# Mutating an antibody Fv against PqqD

The target was bacterial coenzyme PQQ synthesis protein D (PqqD).

Target sequence: MSKLNSLAISENGFIFKPSTGESFTTNEIGLLIISFLKQGKTADEIINEITKEFDVDAISAGRDLYEYLDFLKREKMLD

Starting Fv, with VH and VL each numbered sequentially: VH: QITLKESGPTLVKPTQTLTLTCTFSGFSPTTGYRGDSWIRQPPGKALEWLALIGAGGMTANNPSLKSRLTVTKDTSKNQVVLTMTNMDPVDTATYYCARNYGDIGMAYWGQGTLVTVSS VL: DIQMTQSPSSLSTSVGDRVTITCRASQGIDDELAWYQQKPGKAPKLLIYEATSLQSGVASRFSGSGSGTDFTFTISSLQPEDVATYFCQQYYLSSKTFGQGTKLEIK

Computed backbone of the complex, before any changes:
Amino acid sequence: MSKLNSLAISENGFIFKPSTGESFTTNEIGLLIISFLKQGKTADEIINEITKEFDVDAISAGRDLYEYLDFLKREKMLD
Amino acid sequence: QITLKESGPTLVKPTQTLTLTCTFSGFSPTTGYRGDSWIRQPPGKALEWLALIGAGGMTANNPSLKSRLTVTKDTSKNQVVLTMTNMDPVDTATYYCARNYGDIGMAYWGQGTLVTVSS
Amino acid sequence: DIQMTQSPSSLSTSVGDRVTITCRASQGIDDELAWYQQKPGKAPKLLIYEATSLQSGVASRFSGSGSGTDFTFTISSLQPEDVATYFCQQYYLSSKTFGQGTKLEIK
Repeated sequence: MSKLNSLAISENGFIFKPSTGESFTTNEIGLLIISFLKQGKTADEIINEITKEFDVDAISAGRDLYEYLDFLKREKMLD
Repeated sequence: QITLKESGPTLVKPTQTLTLTCTFSGFSPTTGYRGDSWIRQPPGKALEWLALIGAGGMTANNPSLKSRLTVTKDTSKNQVVLTMTNMDPVDTATYYCARNYGDIGMAYWGQGTLVTVSS
Repeated sequence: DIQMTQSPSSLSTSVGDRVTITCRASQGIDDELAWYQQKPGKAPKLLIYEATSLQSGVASRFSGSGSGTDFTFTISSLQPEDVATYFCQQYYLSSKTFGQGTKLEIK
């Protein structure tokens, strides 16, 4: 959570990591996931919200979510 | 075992845009997958990382080349595409794609493709 | 960016000798350091990951040590097929920087 809250994030999907000066770009779904993580939602809650907003089943949404969480952790953007 | 293959033009004129495609075939583990990178190596010189594309379409570009690089992914075709604008003779290099896994780094590499930038 | 400084830039030794190559990061990278072997005209091949872990299918004469900023790659007994250029690479940041390489030759 503390790493996630330190990111500078634009509505256009631009992400700046002040600790390293690195910049990233993410898409609409990526921004939504970050927003839910900042709200303290669980993985199951996030999967449910994704399936409501997008035409995707829960299994596919779950796989995509965990890949994204692993990416954020790997890139030191999530604790 | 996964195979990566770079494809695209081998000769490009200065100012032109280079488009390279990395095609993935065979079996690759999903556990630990972090994304796919493009790397280049000028003849006789060090490897230079260009860009990464990962989960959720997340991309990161080499900051010295950031405005020139675009990386996209087509999961249905098992392809990652690098676009590099305004090519110059100094961009002559062998271009590689590589697949990143979490704790392992770049475990799988393509054989590379030499791109020569010349009039 | 994190600079990776390899030493030496080239090395010539005899079959059976112990080979040591060092790599220093400009800031701490924990154990997120890989070593690659590259033979002429070939793509790099991953040998060591997480500074010390041997990749599957890689000969046991290759090893790595270190953490933080100082890392060492060792070949316990040099074989003729080990002639190559060796690179370290940090993957602590998204900008995956490489060392300049060490060209290894046999006398």

All structures were modeled, and the binding effects estimated from them have not been tested by experiment.

## 1. VH G32T+G56M

In silico, VH G32T+G56M raised affinity greatly, and the variant became the incumbent. In CDR-H2, Gly56 had offered only a backbone hydrogen bond to target Asn27. Methionine bonded through its backbone to target Thr26 and Asn27 and laid its flexible, nonpolar side chain against Ile29, Gly30, Asp64 and Tyr68.

In CDR-H1, Thr32 gained a hydrogen bond to target Asp70, while VH Tyr33 reached target Phe71, Arg74 and Glu75. Both loops plausibly contributed, but their shares could not be separated.

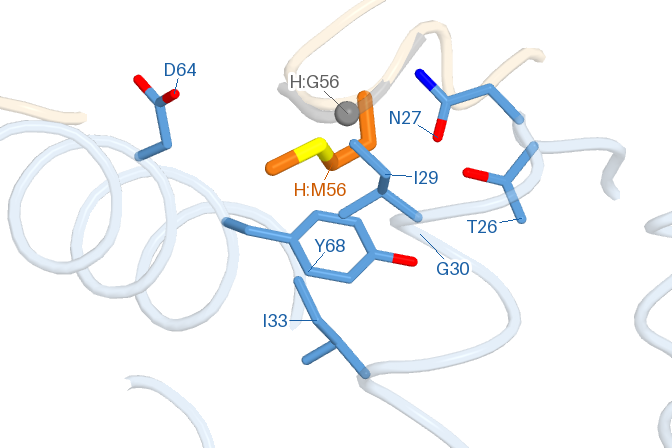
VH G56M beside target Asn27, Ile29 and Tyr68, with the old side chain gray, the new one orange and target residues blue. In every panel, a dashed line is a polar contact in that particular model; the text goes by what most predictions agree on, which may be fewer bonds.

## 2. VL Y92S

In the VL Y92S variant, predicted recognition of PqqD was far poorer. Serine kept this CDR-L3 position's backbone hydrogen bond to target Lys76 but lost the ring's packing against that lysine. Exchanging a broad aromatic surface for a small polar group may have been the cost.

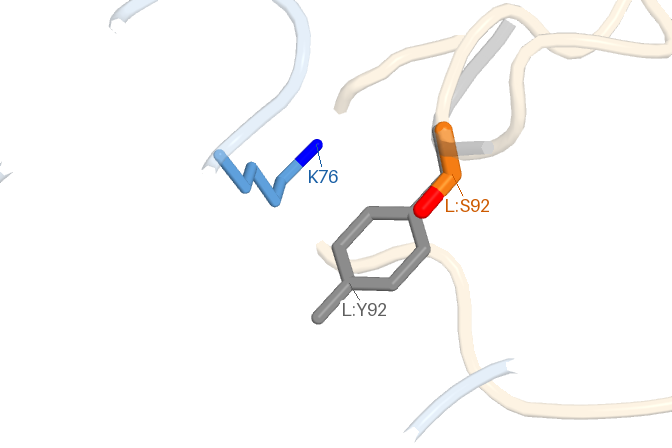
VL Y92S beside target Lys76.

## 3. VL S94I

The computed verdict on VL S94I was a severely impaired binder. In CDR-L3, Ser94 had hydrogen-bonded to target Glu75. Isoleucine instead pressed against target Glu22, Phe24 and Glu75, and VH Thr32 and Tyr33 lost their hydrogen bonds to PqqD. A branched hydrocarbon probably suited the space between two carboxylates poorly.

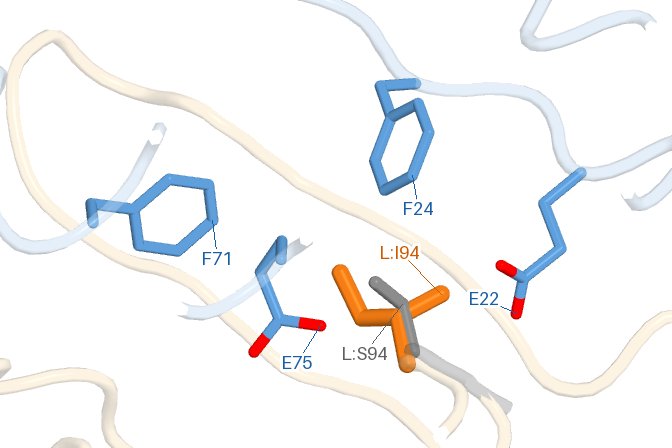
VL S94I among target Glu22, Phe24, Phe71 and Glu75.

## 4. VH M56G+Y101E + VL K96R

The VH M56G+Y101E + VL K96R variant was predicted to perform worse than the incumbent. VH Gly56 surrendered the packing around target Ile29 and Tyr68, and Glu101 in CDR-H3, like the tyrosine before it, made no lasting contact. VL Arg96 preserved the salt bridge to target Glu75 but lay near the like-charged Arg74. Lost packing, repulsion or both could have been responsible.

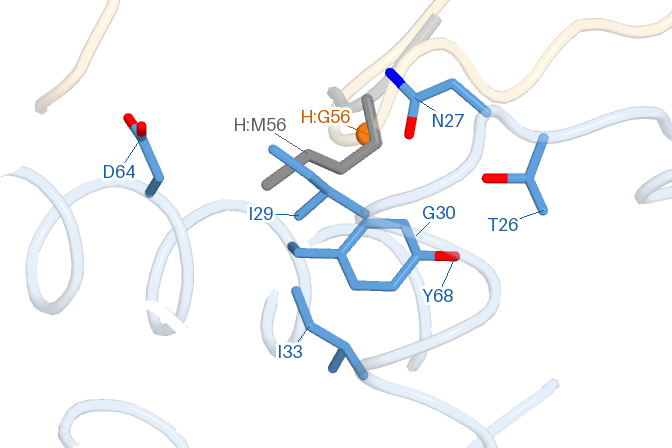
VH M56G beside target Asn27, Ile29 and Tyr68.

## 5. VH M56N + VL Y92K

VH M56N + VL Y92K seemed to hurt modeled binding badly. No reliable pose emerged, so the new contacts could not be read. Both original side chains had rested against PqqD, and making them polar or charged may have weakened two sites together.

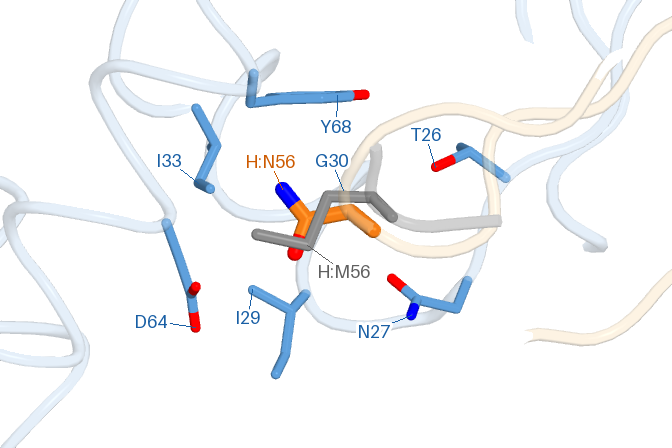
VH M56N with target Asn27, Ile29 and Tyr68.

## 6. VH G57D

VH G57D was expected to raise affinity and was carried forward. This CDR-H2 position only grazed target Thr25, Thr26 and Asn27, both before and after. Elsewhere, VH Tyr33 shifted from target Phe71 and Arg74 to Glu67, VH Arg34 settled against target Arg74, and VH Thr32 lost a hydrogen bond. These mixed changes did not explain the gain.

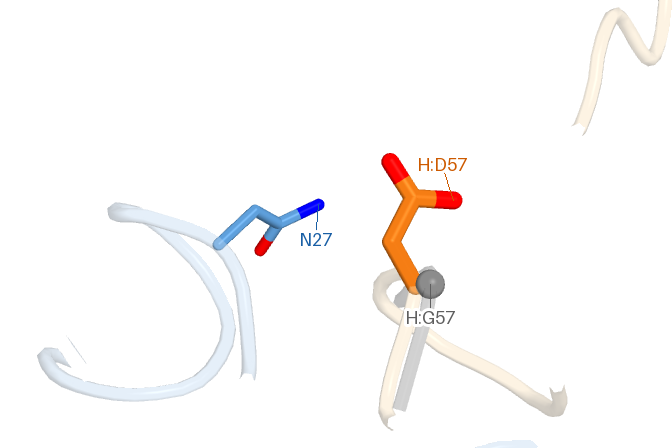
VH G57D beside target Asn27.

## 7. VH M56G + VL E32D

With VH M56G + VL E32D, computed recognition was much poorer. In CDR-L1, the shorter aspartate retained the salt bridges to target Arg74 and Lys76. VH Gly56 retained its backbone hydrogen bonds but left target Ile29, Gly30, Asp64 and Tyr68 without the methionine. That loss was the likelier cause, although it was not isolated.

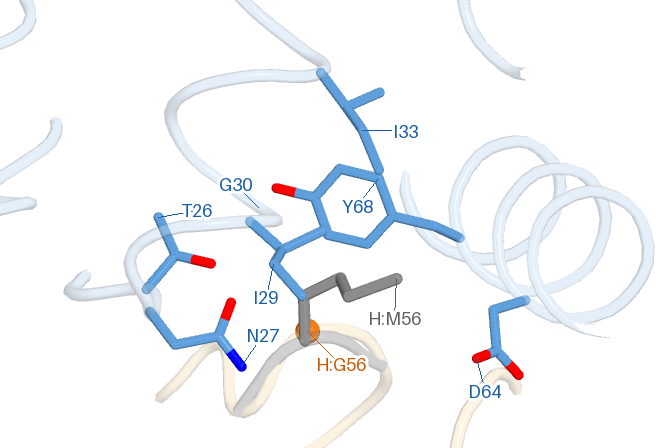
VH M56G with target Ile29, Gly30, Asp64 and Tyr68.

## 8. VH G35A+G54A+G105S

The prediction for VH G35A+G54A+G105S was an improved binder, and it became the incumbent. VH Ala54 packed against target Phe71, which glycine had merely brushed, and VH Ala35 came just within reach of the same ring. Position 105 in CDR-H3 still made no stable contact.

The gain came although VL Glu32 and Tyr91 lost polar bonds to target Arg74. Added methyl groups may have tightened the fit around the ring, or replacing glycines may have stiffened the loops, but no single mutation could be credited.

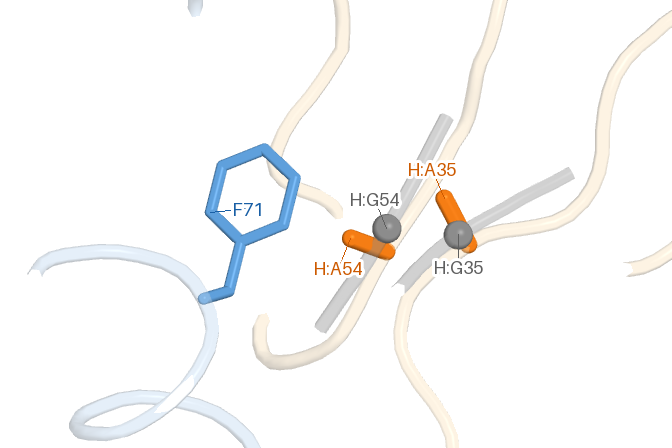
VH G54A and G35A beside target Phe71.

## 9. VL S94L

Against PqqD, VL S94L was modeled as performing worse than the incumbent. Leucine kept the backbone hydrogen bond to target Glu22 and packed against Glu22, Phe24 and Glu75, but forfeited the serine hydroxyl's bond to Glu22. VH Met58 and Ala60 also lost some packing. As with isoleucine, nonpolar bulk appeared unwelcome beside these acids.

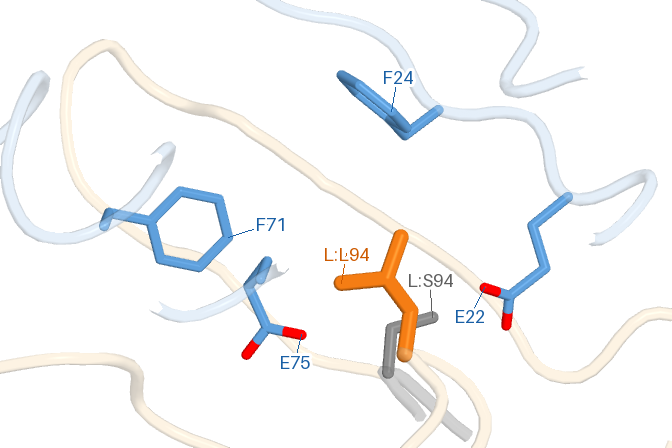
VL S94L among target Glu22, Phe24, Phe71 and Glu75.

## 10. VH G102A + VL S94G+S95R

VH G102A + VL S94G+S95R seemed not to matter for predicted binding and was not kept. VL Gly94 lost the serine's side-chain contacts but bonded through its backbone to target Glu22 and Glu75. VL Arg95 added hydrogen bonds to target Thr20 and Glu22, while VH Ala102 lost a faint contact with target Arg74. The new bonds may have offset the missing hydroxyl.

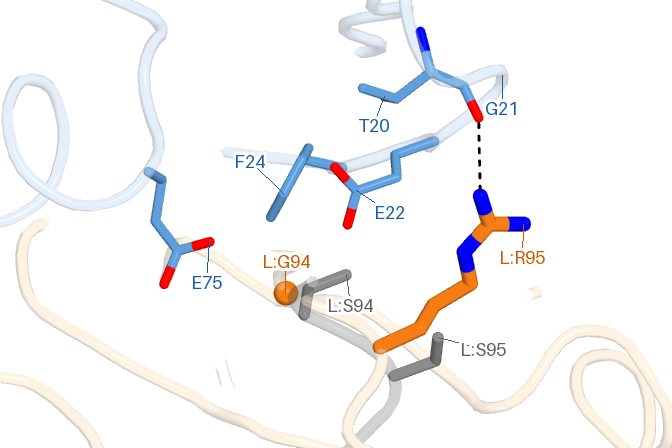
VL S94G+S95R with target Thr20, Glu22, Phe24 and Glu75.

## 11. VL L93H

In silico, VL L93H left affinity about the same, and the incumbent stood. Histidine lay against target Thr20 and Glu22 just as leucine had, suggesting that this polar patch accepted either an aliphatic chain or a polar ring.

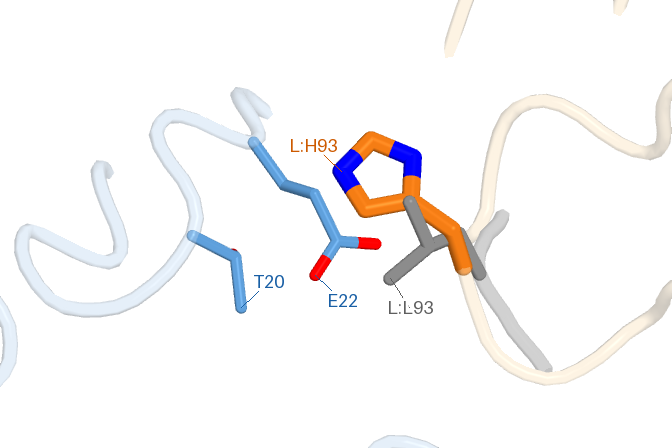
VL L93H beside target Thr20 and Glu22.

## 12. VH D57I+M106D

In the VH D57I+M106D variant, modeled recognition was poorer. In the incumbent, VH Asp57 had by now formed a hydrogen bond to target Asn27. Isoleucine turned instead to target Phe24, Tyr68 and Phe71, and VH Met56 lost its hold on target Asn27 and Ile29. The new hydrophobic contacts apparently displaced CDR-H2. VH position 106 made no steady contact in either form, though a charge there could have acted indirectly.

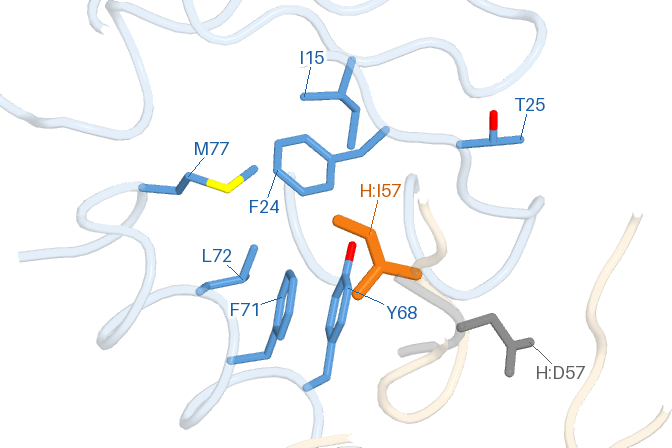
VH D57I, with the old binder laid onto the new pose, near target Phe24, Tyr68 and Phe71.

## 13. VH D57Y + VL Y92F

VH D57Y + VL Y92F gave a greatly impaired binder by computation. VH Tyr57 took over the target surface around Ile29 and Tyr68, while VH Met56 lost backbone bonds and its contact with target Ile29. VL Phe92 no longer held target Lys76 at all. Either competition within CDR-H2 or the lost VL contact could have accounted for the fall.

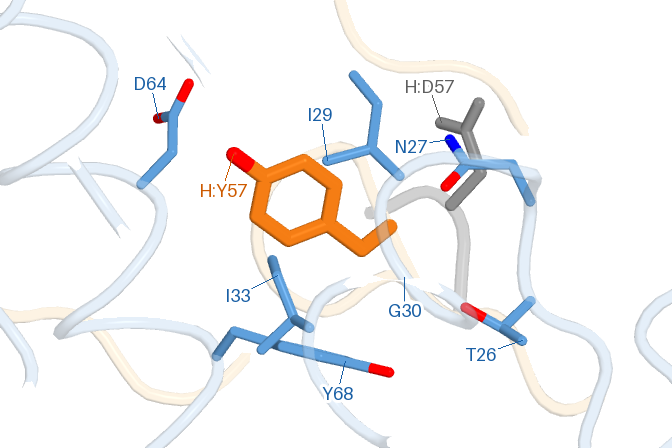
VH D57Y beside target Asn27, Ile29, Ile33 and Tyr68.

## 14. VH M56E + VL S94D+S95M

The VH M56E + VL S94D+S95M variant was predicted to fare far worse than the incumbent. It found no dependable pose, so any explanation was conjecture. One carboxylate replaced methionine at a largely nonpolar patch bordered by target Asp64, and another replaced serine next to target Glu22. Both risked repulsion.

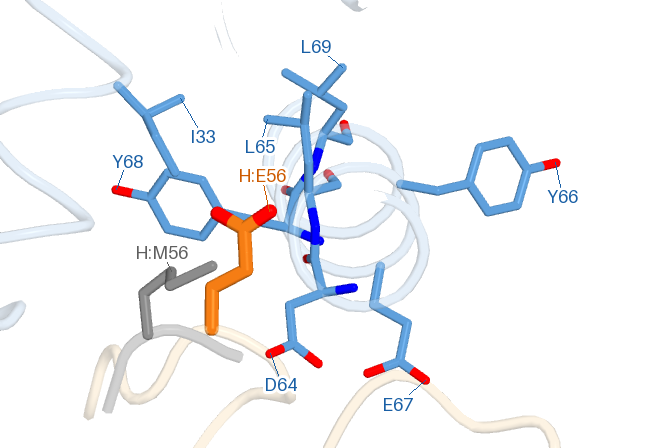
VH M56E, with the variant laid onto the earlier design's pose, near target Ile33, Asp64, Glu67 and Tyr68.

## 15. VL Y92A+L93I

VL Y92A+L93I appeared to make little difference to computed binding and was not adopted. VL Ile93 matched leucine's contacts with target Thr20 and Glu22, and VL Ala92 kept only the backbone bond to target Lys76. Serine had lost the same packing at great cost, so the missing ring alone could not explain both results. Alanine's lower polarity, the neighboring isoleucine or the intervening VH mutations may have mattered.

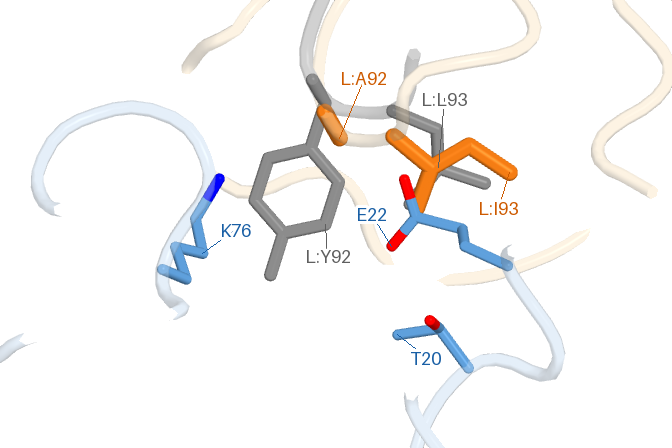
VL Y92A+L93I with target Thr20, Glu22 and Lys76.

## 16. VH D103Q

VH D103Q was not expected to alter affinity appreciably, and aspartate stayed. Both residues at this CDR-H3 position only skimmed target Arg74, so the charge probably contributed little. A new hydrogen bond from VH Arg34 to the backbone of target Arg74 brought no evident benefit.

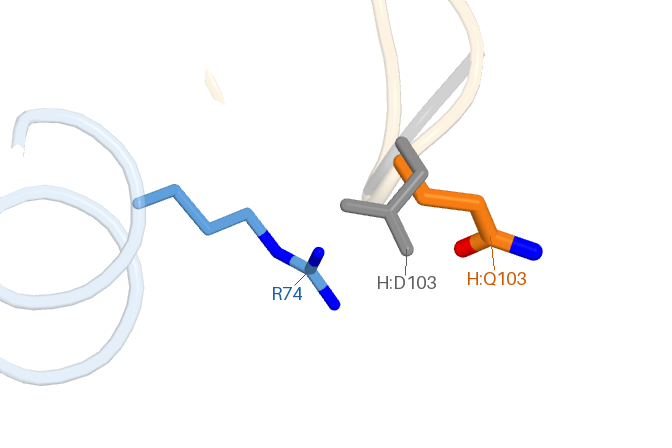
VH D103Q beside target Arg74.

## 17. VH Y33F+G102Q

With VH Y33F+G102Q, predicted recognition was intact but no better, and the incumbent remained. VH Phe33 rested on target Glu67 as tyrosine had, suggesting that the hydroxyl was dispensable, while VH Gln102 lost glycine's glancing contact with target Arg74. VL Glu32 and Tyr91 regained their bonds to that arginine without a net gain.

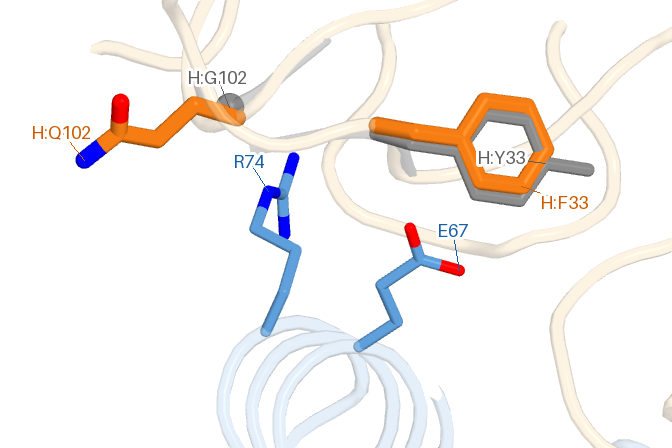
VH Y33F+G102Q with target Glu67 and Arg74.

## 18. VH Y33F+D57P+G102D

The modeled verdict on VH Y33F+D57P+G102D was a badly impaired binder. VH Asp102 gained a salt bridge to target Arg74, and VH Phe33 moved from target Glu67 to Phe71 and Arg74. However, VH Pro57 lost aspartate's contacts with target Asn27, and VH Met56 lost backbone bonds to target Thr26 and Asn27. Since Y33F had been tolerated in the preceding variant, distortion of CDR-H2 by the rigid proline was a reasonable, unproven explanation.

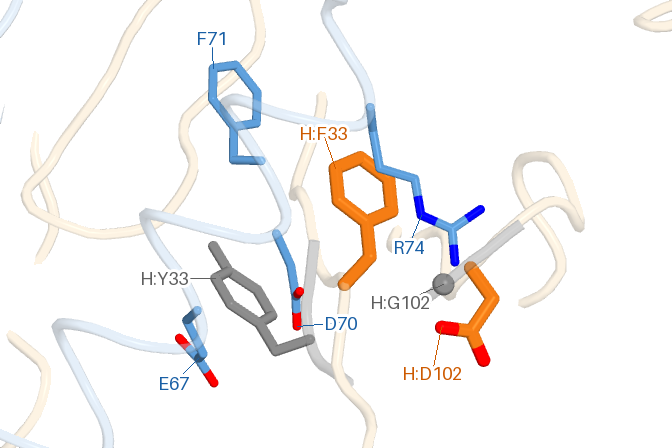
VH Y33F and G102D with target Glu67, Asp70, Phe71 and Arg74.

## The best design and what PqqD favored

The best design was variant 8, which carried VH G32T+G35A+G54A+G56M+G57D+G105S with VL unchanged. Its interface was modeled with confidence, and it was predicted to bind far better than the starting Fv.

Final sequence: VH: QITLKESGPTLVKPTQTLTLTCTFSGFSPTTTYRADSWIRQPPGKALEWLALIAAMDMTANNPSLKSRLTVTKDTSKNQVVLTMTNMDPVDTATYYCARNYGDISMAYWGQGTLVTVSS VL: DIQMTQSPSSLSTSVGDRVTITCRASQGIDDELAWYQQKPGKAPKLLIYEATSLQSGVASRFSGSGSGTDFTFTISSLQPEDVATYFCQQYYLSSKTFGQGTKLEIK

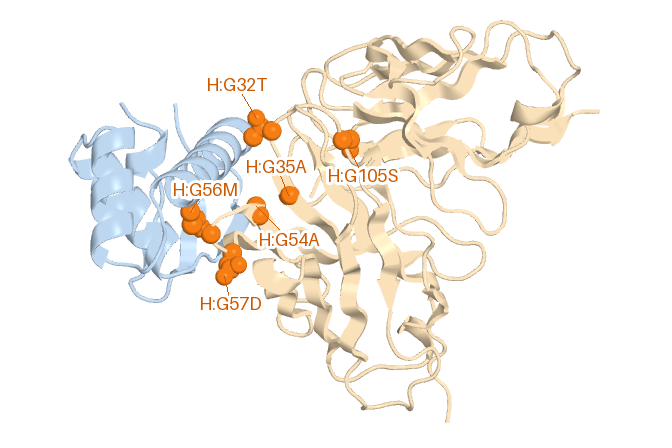
The whole final complex, with PqqD pale blue, the Fv pale orange and side chains that differ from the start as orange spheres.

The predictions favored an interface centered on CDR-H2. Backbone hydrogen bonds joined VH Met56 and Thr59 to target residues Thr25 through Asn27. Long nonpolar side chains covered the adjacent surfaces, with VH Met56 on target Ile29, Ile33 and Tyr68, and VH Met58 on target Ile15, Phe24, Tyr68 and Phe71. VH Leu52 and the small Ala54 also met target Phe71. Aspartate was the preferred residue at VH 57, and the only gain traced to a single mutation.

Around this core, the favored design set VH Thr32 and Tyr33 against target Glu67 and paired opposite charges: VH Arg34 and VL Lys96 with target Glu75, and VL Glu32 with target Lys76. VL 94 did best when small and uncharged, and tyrosine was the safest choice at VL 92, although alanine passed in one combination. VL 93 and VH 103 tolerated the changes tried.

The predictions argued against bulky aliphatic residues at VL 94 and serine at VL 92. They also disfavored every combination that removed VH Met56 or put isoleucine, tyrosine or proline at VH 57, even when new contacts formed elsewhere.